# Shaping a minibinder against an AMP-binding enzyme

The target is an AMP-binding enzyme from Actinomycetes, possibly a single domain of it. Its site combines largely nonpolar strands with flanking helices and loops that carry several lysines and arginines.

Target sequence: MSGIVLEVAAAVAMPDPVLGERTCLYVTVKAGFAVGLDDVVRVMNRAGIARFKLPEKLVLLDTMPTTKVGKIDKKALREDIRNRL

Starting minibinder, 93 residues: MPVDEDRVMSPEQFEELADAVARILGNLYPGADEEIERRGRGAPRTLRGLFDVAVAVVKEAAPPDADEDDDLIDIQFAIFFGLHALGIDLSPQ

Backbone model:
Amino acid sequence: MSGIVLEVAAAVAMPDPVLGERTCLYVTVKAGFAVGLDDVVRVMNRAGIARFKLPEKLVLLDTMPTTKVGKIDKKALREDIRNRL
Amino acid sequence: MPVDEDRVMSPEQFEELADAVARILGNLYPGADEEIERRGRGAPRTLRGLFDVAVAVVKEAAPPDADEDDDLIDIQFAIFFGLHALGIDLSPQ
């Protein structure tokens, strides 16, 4: 499969007082495609890049929140992830 | 199969990967796309070379109070998605 399923991706880390940090991945995908956390983790483990941090949560969005300059708004994503625990 | 971060890519593979990484990070960091493409032309054509360029560019583009760990995670995912989308296999032989 040569096509790009993910259109936009952004990662946020959320502190966890007991477990350290969680890595949460927000993605958008092309219409008609689906992706799950297990799919991403499996592919990343197969790639074998030791220093890459695996995501612990995947959130699929229709659109990414953007700032006034049109860049992905990571502050908004950090607030959003708190509401999804 | 673990990735060899020092395996040298062809100029064509490296340029495509650098372009993909630049586009992903350009959505997050103003100007990063142009800088990664520009600086990538002078870097070793390896994962390590591209990662080092991306770190330097993002550090310069990020706000003064940015969370450095978040920035590193975004760079890692940009490289991962670029490799996956392009079907680039850097496993050691």

The binder meets this site mainly through helix 4. Nothing here is measured in the laboratory: all structures are computed, and each effect is judged from the modelled interface. Each variant is built on and compared with the baseline, the best design so far. Residues belong to the binder unless marked as the target's.

## 1. M1Y, E5L, F51Y and D74F

M1 grazes target A47 and G48, while E5 forms a salt bridge with target R51 and F51 rests against that arginine. D74, in helix 4, pairs with target K74 and hydrogen-bonds to the backbone of target A11.

The variant is predicted to bind more weakly and is set aside. It yields no reliable pose. Losing two salt bridges is a plausible cause, but no substitution is isolated.

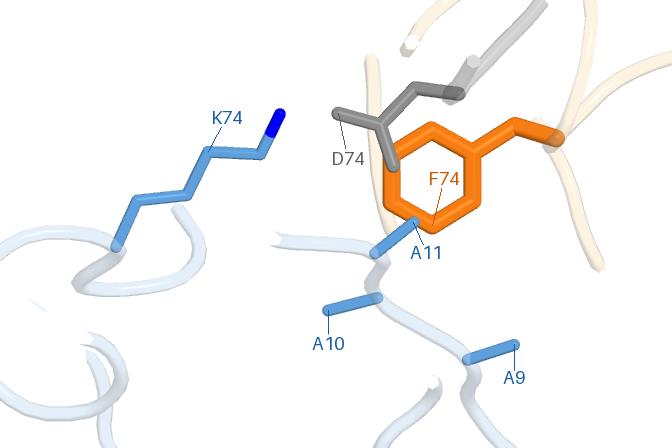
D74F beside target A9, A10, A11 and K74, with the old side chain gray, the new one orange and target residues blue. In every panel, a dashed line is a polar contact in that particular model; the text follows the consensus of the predictions, so the two can differ.

## 2. D70E

In helix 4, D70 pairs with target R78 and hydrogen-bonds to target K74 and the backbone of target A13.

Predicted affinity rises, and D70E enters the baseline. Glutamate keeps the bond to target A13, lies along target A11 to A13, and forms salt bridges with both target K74 and R78. Its extra methylene probably supplies the reach.

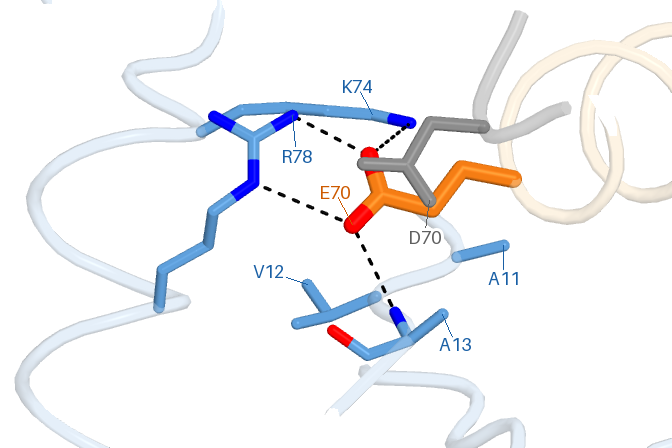
D70E with target A11, V12, A13, K74 and R78.

## 3. E70D and D74R

E70 and D74 both pair with target K74 and bond to the target strand's backbone.

Together, the substitutions are predicted to weaken binding greatly, and the baseline stands. The binder cannot be placed with confidence. Besides undoing the previous gain, the variant probably sets a repelling positive charge beside target K74.

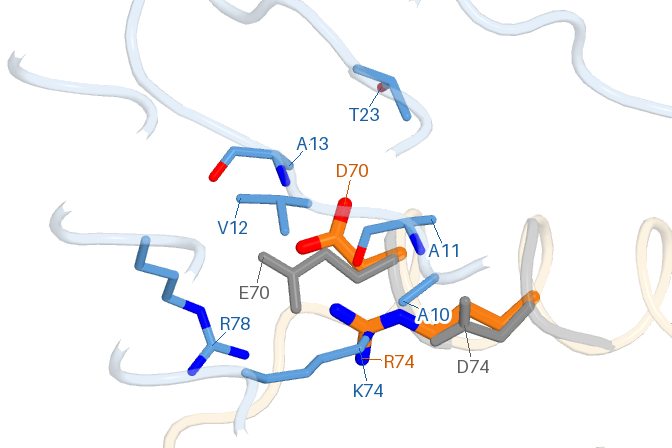
E70D and D74R laid onto the earlier pose, near target A11, A13, K74 and R78.

## 4. Q76E and F80A

Further along helix 4, Q76 touches target F52 and bonds to the backbone of target K53. F80 covers target V43, M44 and A47.

This pair is predicted to strengthen binding and is carried forward. E76 bonds to the backbone of target R51 and F52, while A80 still meets target V43 and M44. A carboxylate may suit the loop's backbone amides, or less bulk may let the helix settle; the effects cannot be separated.

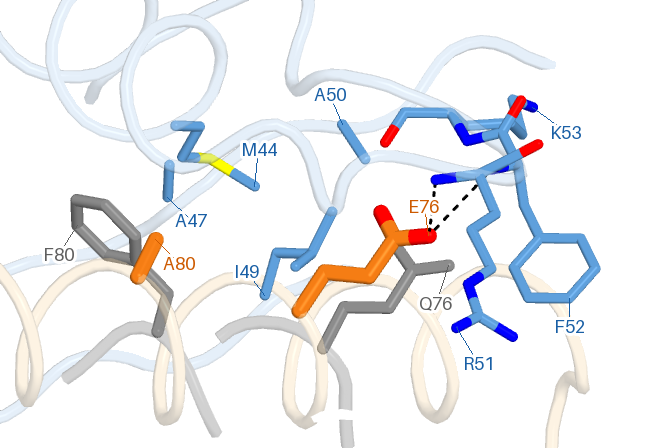
Q76E and F80A with target M44, A47 and I49 to K53.

## 5. A66S

The loop residue A66 has no consistent contact with the target.

Serine is predicted to be neutral and is not kept. It finds no lasting partner either, which probably explains the result.

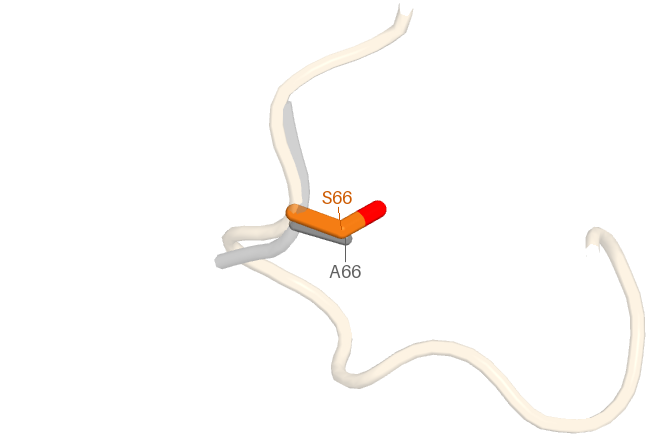
A66S, with no target residue near enough to draw.

## 6. N27T

N27, in helix 1, leans on target I72, and their backbones share a hydrogen bond.

Predicted affinity hardly moves, so N27 stays. Threonine gives up the packing but preserves the backbone bond, which apparently does not depend on asparagine.

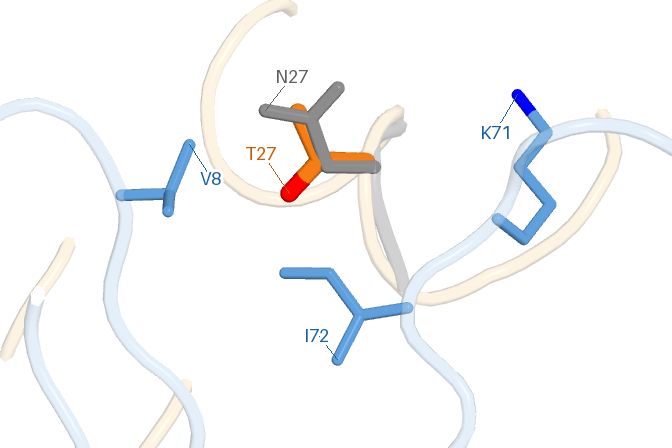
N27T with target V8, K71 and I72.

## 7. E5Y and D74R

E5 and D74 form salt bridges with target R51 and K74, respectively.

Predicted affinity falls sharply, and neither substitution is retained. No dependable pose emerges. Both variants containing D74R fare very poorly, which suggests repulsion from target K74, although neither tests it alone.

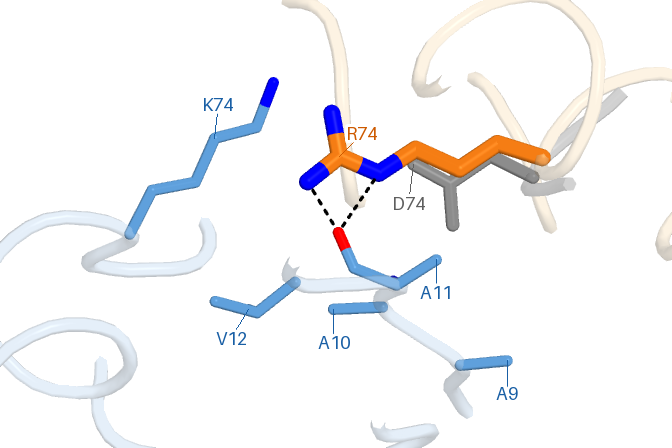
D74R with target A9 to V12 and K74.

## 8. F51W

In the current baseline, F51 of helix 3 rests against target F52.

Tryptophan is predicted to leave binding about the same, and the baseline is unchanged. The larger ring also reaches target R51, but D69 loses its salt bridge with target K53, perhaps offsetting the gain.

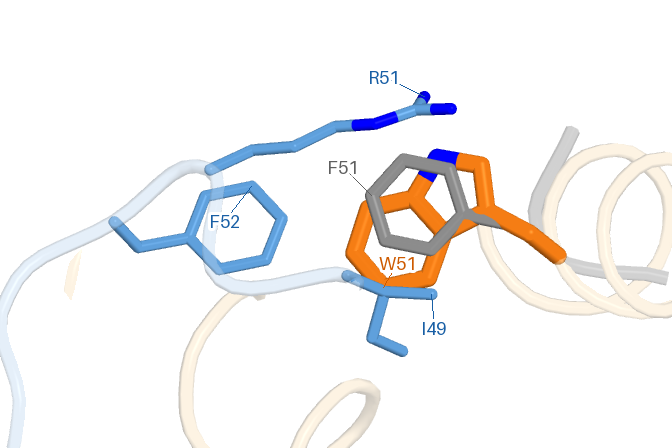
F51W with target I49, R51 and F52.

## 9. E70Q

E70 lies along the target strand and pairs with target K74 and R78.

The substitution is predicted to be deleterious, so E70 remains. Glutamine still touches target V12 and A13 and makes a backbone hydrogen bond, but both salt bridges vanish. Because the side chains are similar in size, lost charge is the likely cause.

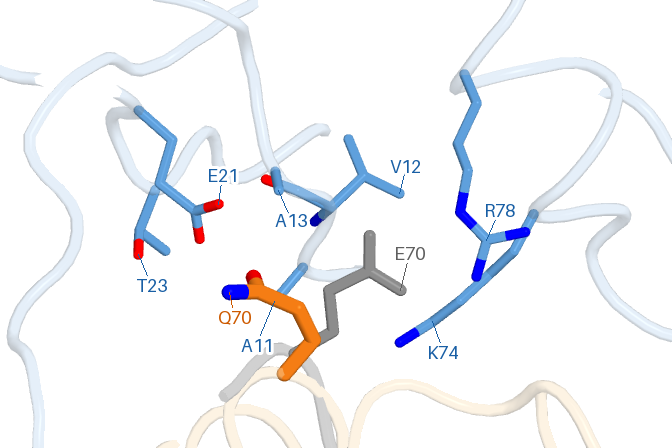
E70Q with target A11 to A13, K74 and R78.

## 10. E70Y and E76M

E70 engages target K74 and R78, while E76 bonds to the backbone of target R51 and F52.

The combination is predicted to diminish binding and is dropped. Y70 extends to target T23 and hydrogen-bonds to target E21; M76 nestles against target I49, A50 and F52. The broader packing apparently cannot replace the lost salt bridges and backbone bonds.

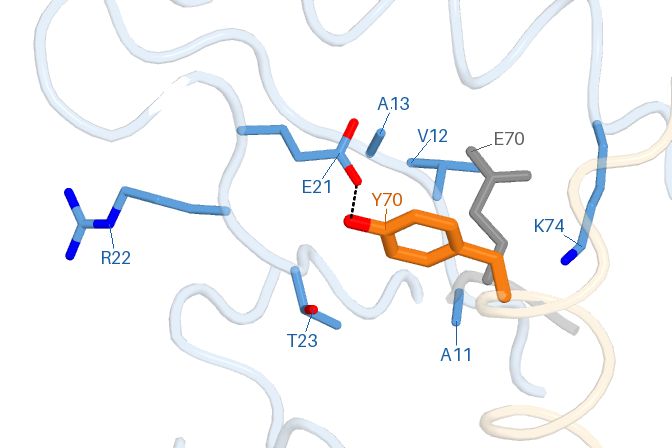
E70Y with target A11 to A13, E21 to T23 and K74.

## 11. I79W

I79, in helix 4, contacts target I49.

Predicted binding is essentially unchanged, and isoleucine stays. Tryptophan adds contact with target A47. Elsewhere, E76 gains a salt bridge with target K53 while E5 loses its own with target R51, so the changes may cancel.

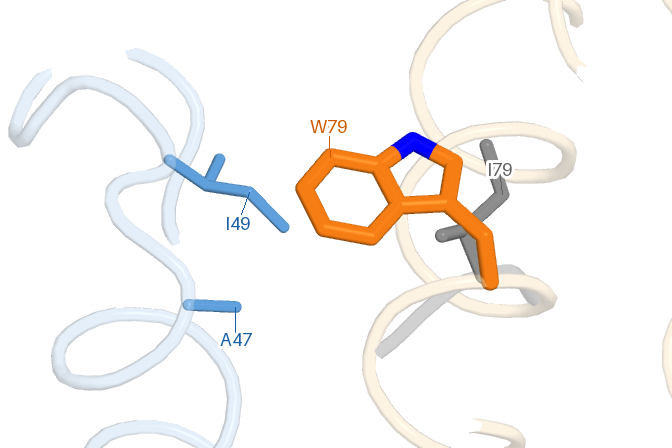
I79W with target A47 and I49.

## 12. E5L, F51W, E70D and F77M

E5 pairs with target R51, F51 touches target F52, and E70 bridges target K74 and R78. F77, in helix 4, sits among target L6, A9, L25, V40 and M44.

This variant is predicted to bind far more weakly and is discarded. L5 and D70 make no salt bridges, W51 stays on target F52, and M77 reaches only target A9 and L25. Lost charge pairing may contribute, but the cost cannot be assigned to one position.

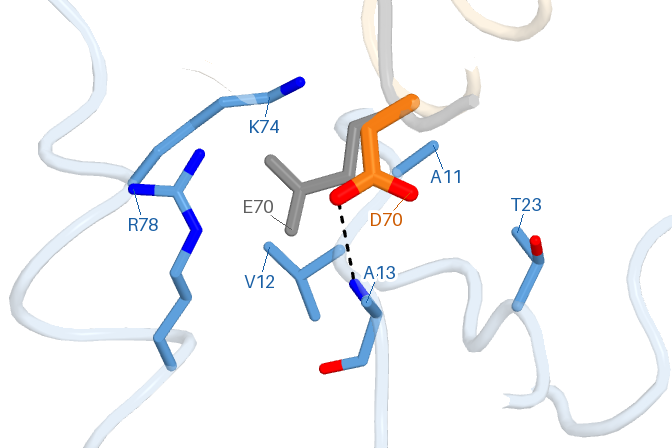
E70D with target A11 to A13, T23, K74 and R78.

## 13. I24M and F77V

I24, in helix 1, has no persistent target contact, whereas F77 spans the nonpolar patch around target L25 and M44.

The pair is predicted to boost binding and joins the baseline. M24 just brushes target A9, and V77 retains only target L25 and M44. These contacts do not explain the gain, but position 77 evidently need not be aromatic.

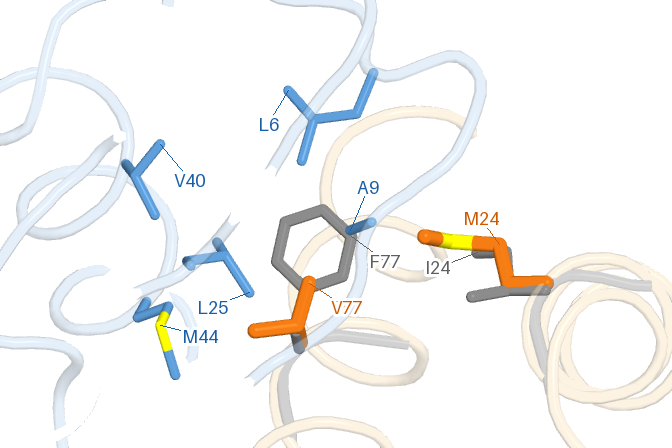
F77V and I24M with target L6, A9, L25, V40 and M44.

## 14. M24L and H84F

M24 lightly touches target A9, and H84, in helix 4, meets target V43.

The substitutions are predicted to be neutral together and are not adopted. L24 skims target L6 to A9, and F84 adds target R46, while L28 loses contact with target K74. Small gains and losses may balance.

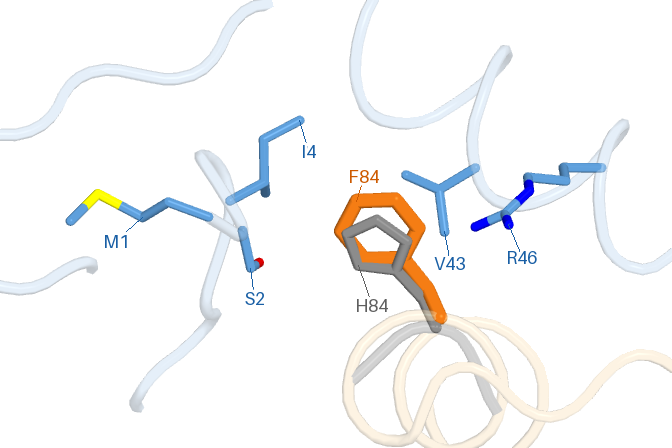
H84F with target M1, S2, I4, V43 and R46.

## 15. M1S

The amino-terminal M1 makes only glancing contact with target G48.

Serine is predicted to be beneficial and is kept. It touches the same glycine just as lightly, so the contacts offer no explanation.

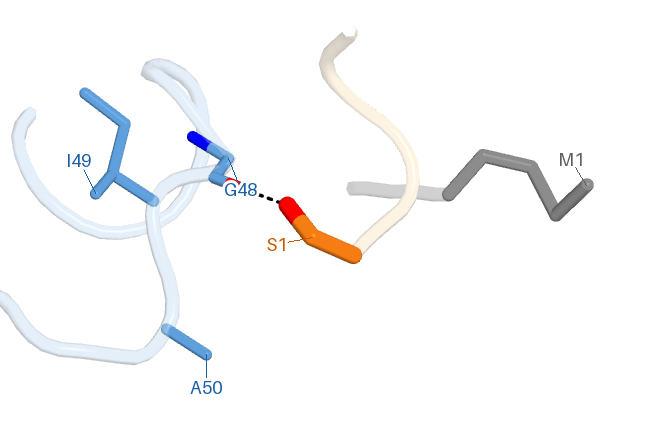
M1S near target G48, I49 and A50, with the old binder laid onto the new pose.

## 16. E70A and E76P

E70 pairs with target K74 and R78. In this baseline, E76 touches target F52 and K53 and bonds to the latter's backbone.

Predicted affinity falls, and both glutamates stay. A70 meets target V12 and A13, and P76 meets target I49 and F52, but their polar interactions are gone. That loss probably matters, and proline may also strain helix 4.

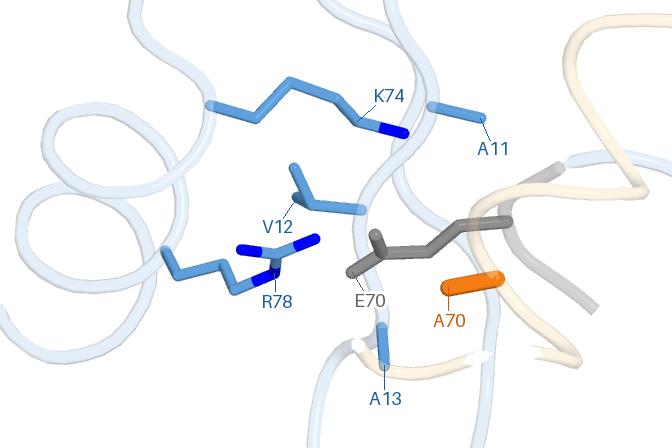
E70A with target A11 to A13, K74 and R78.

## 17. S1Q and E76T

S1 grazes target G48, and E76 bonds to the backbone of target K53.

These substitutions are predicted to weaken binding, so the baseline holds. Q1 has no stable contact, while T76 touches target M44 and F52 without a backbone bond. Threonine may be too short to make it, although position 1 could also contribute, as variant 15 suggests.

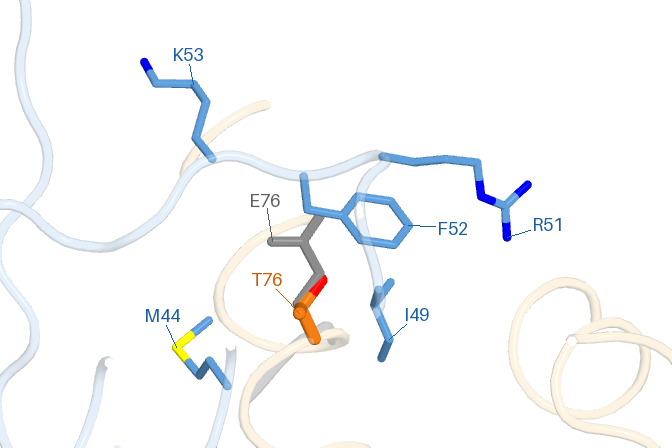
E76T with target M44, I49 and R51 to K53.

## 18. N27Q, F51W, D69R and E70R

N27 contacts target V8 and I72, and F51 touches target F52. D69, in helix 4, pairs with target K53 but lies near the like charge of target E21. E70 bridges target K74 and R78.

The variant is predicted to bind more tightly and becomes the baseline. R70 still follows target A11 to A13, but now pairs with target E21 and hydrogen-bonds to target T23. R69 rests on target F52, W51 meets target R51, and Q27 adds a bond to the backbone of target E7. Position 70 seems to accept either charge when a long side chain reaches a partner, though no single substitution can take the credit.

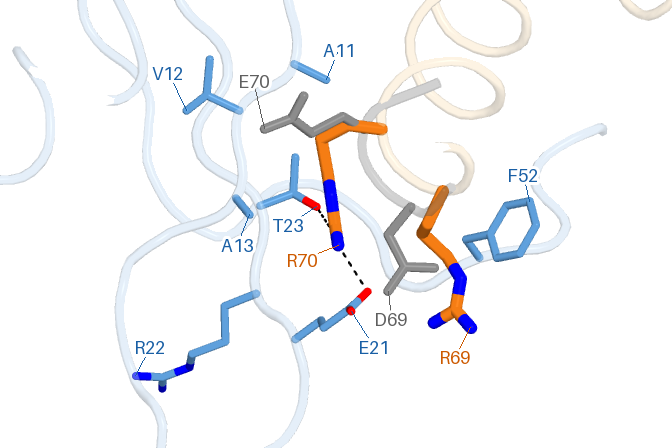
E70R and D69R with target A11 to A13, E21 to T23 and F52.

## The resulting design

Variant 18 is the best overall, with a confidently modelled interface and far stronger predicted binding than the start. Relative to the start, it carries M1S, I24M, N27Q, F51W, D69R, D70R, Q76E, F77V and F80A.

Final sequence: SPVDEDRVMSPEQFEELADAVARMLGQLYPGADEEIERRGRGAPRTLRGLWDVAVAVVKEAAPPDADERRDLIDIEVAIAFGLHALGIDLSPQ

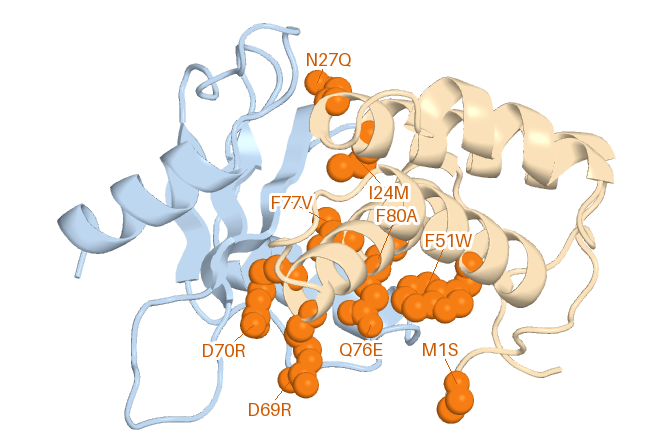
The final complex, with the target pale blue, the binder pale orange and side chains that differ from the start as orange spheres.

## What this target wants from a binder

The predictions favor polar anchors along helix 4. Position 70 does best with a long, charged side chain: glutamate facing target K74 and R78 or, alongside other substitutions, arginine facing target E21. Aspartate at 74 links target K74 and the backbone of target A11, while glutamate at 76 bonds to the backbone of the target loop around F52.

Between and beyond these anchors, I73, V77, I79, A80 and F81 cover the target's nonpolar surface, with small side chains sufficing at 77 and 80. Helix 1 adds a backbone bond from position 27 to target I72. Extra bulk at 51 or 79 alone brings no predicted gain.

The predictions disfavor a short or uncharged residue at 70. They also argue against arginine or phenylalanine at 74 and against methionine, proline or threonine at 76, although that evidence comes only from combined substitutions.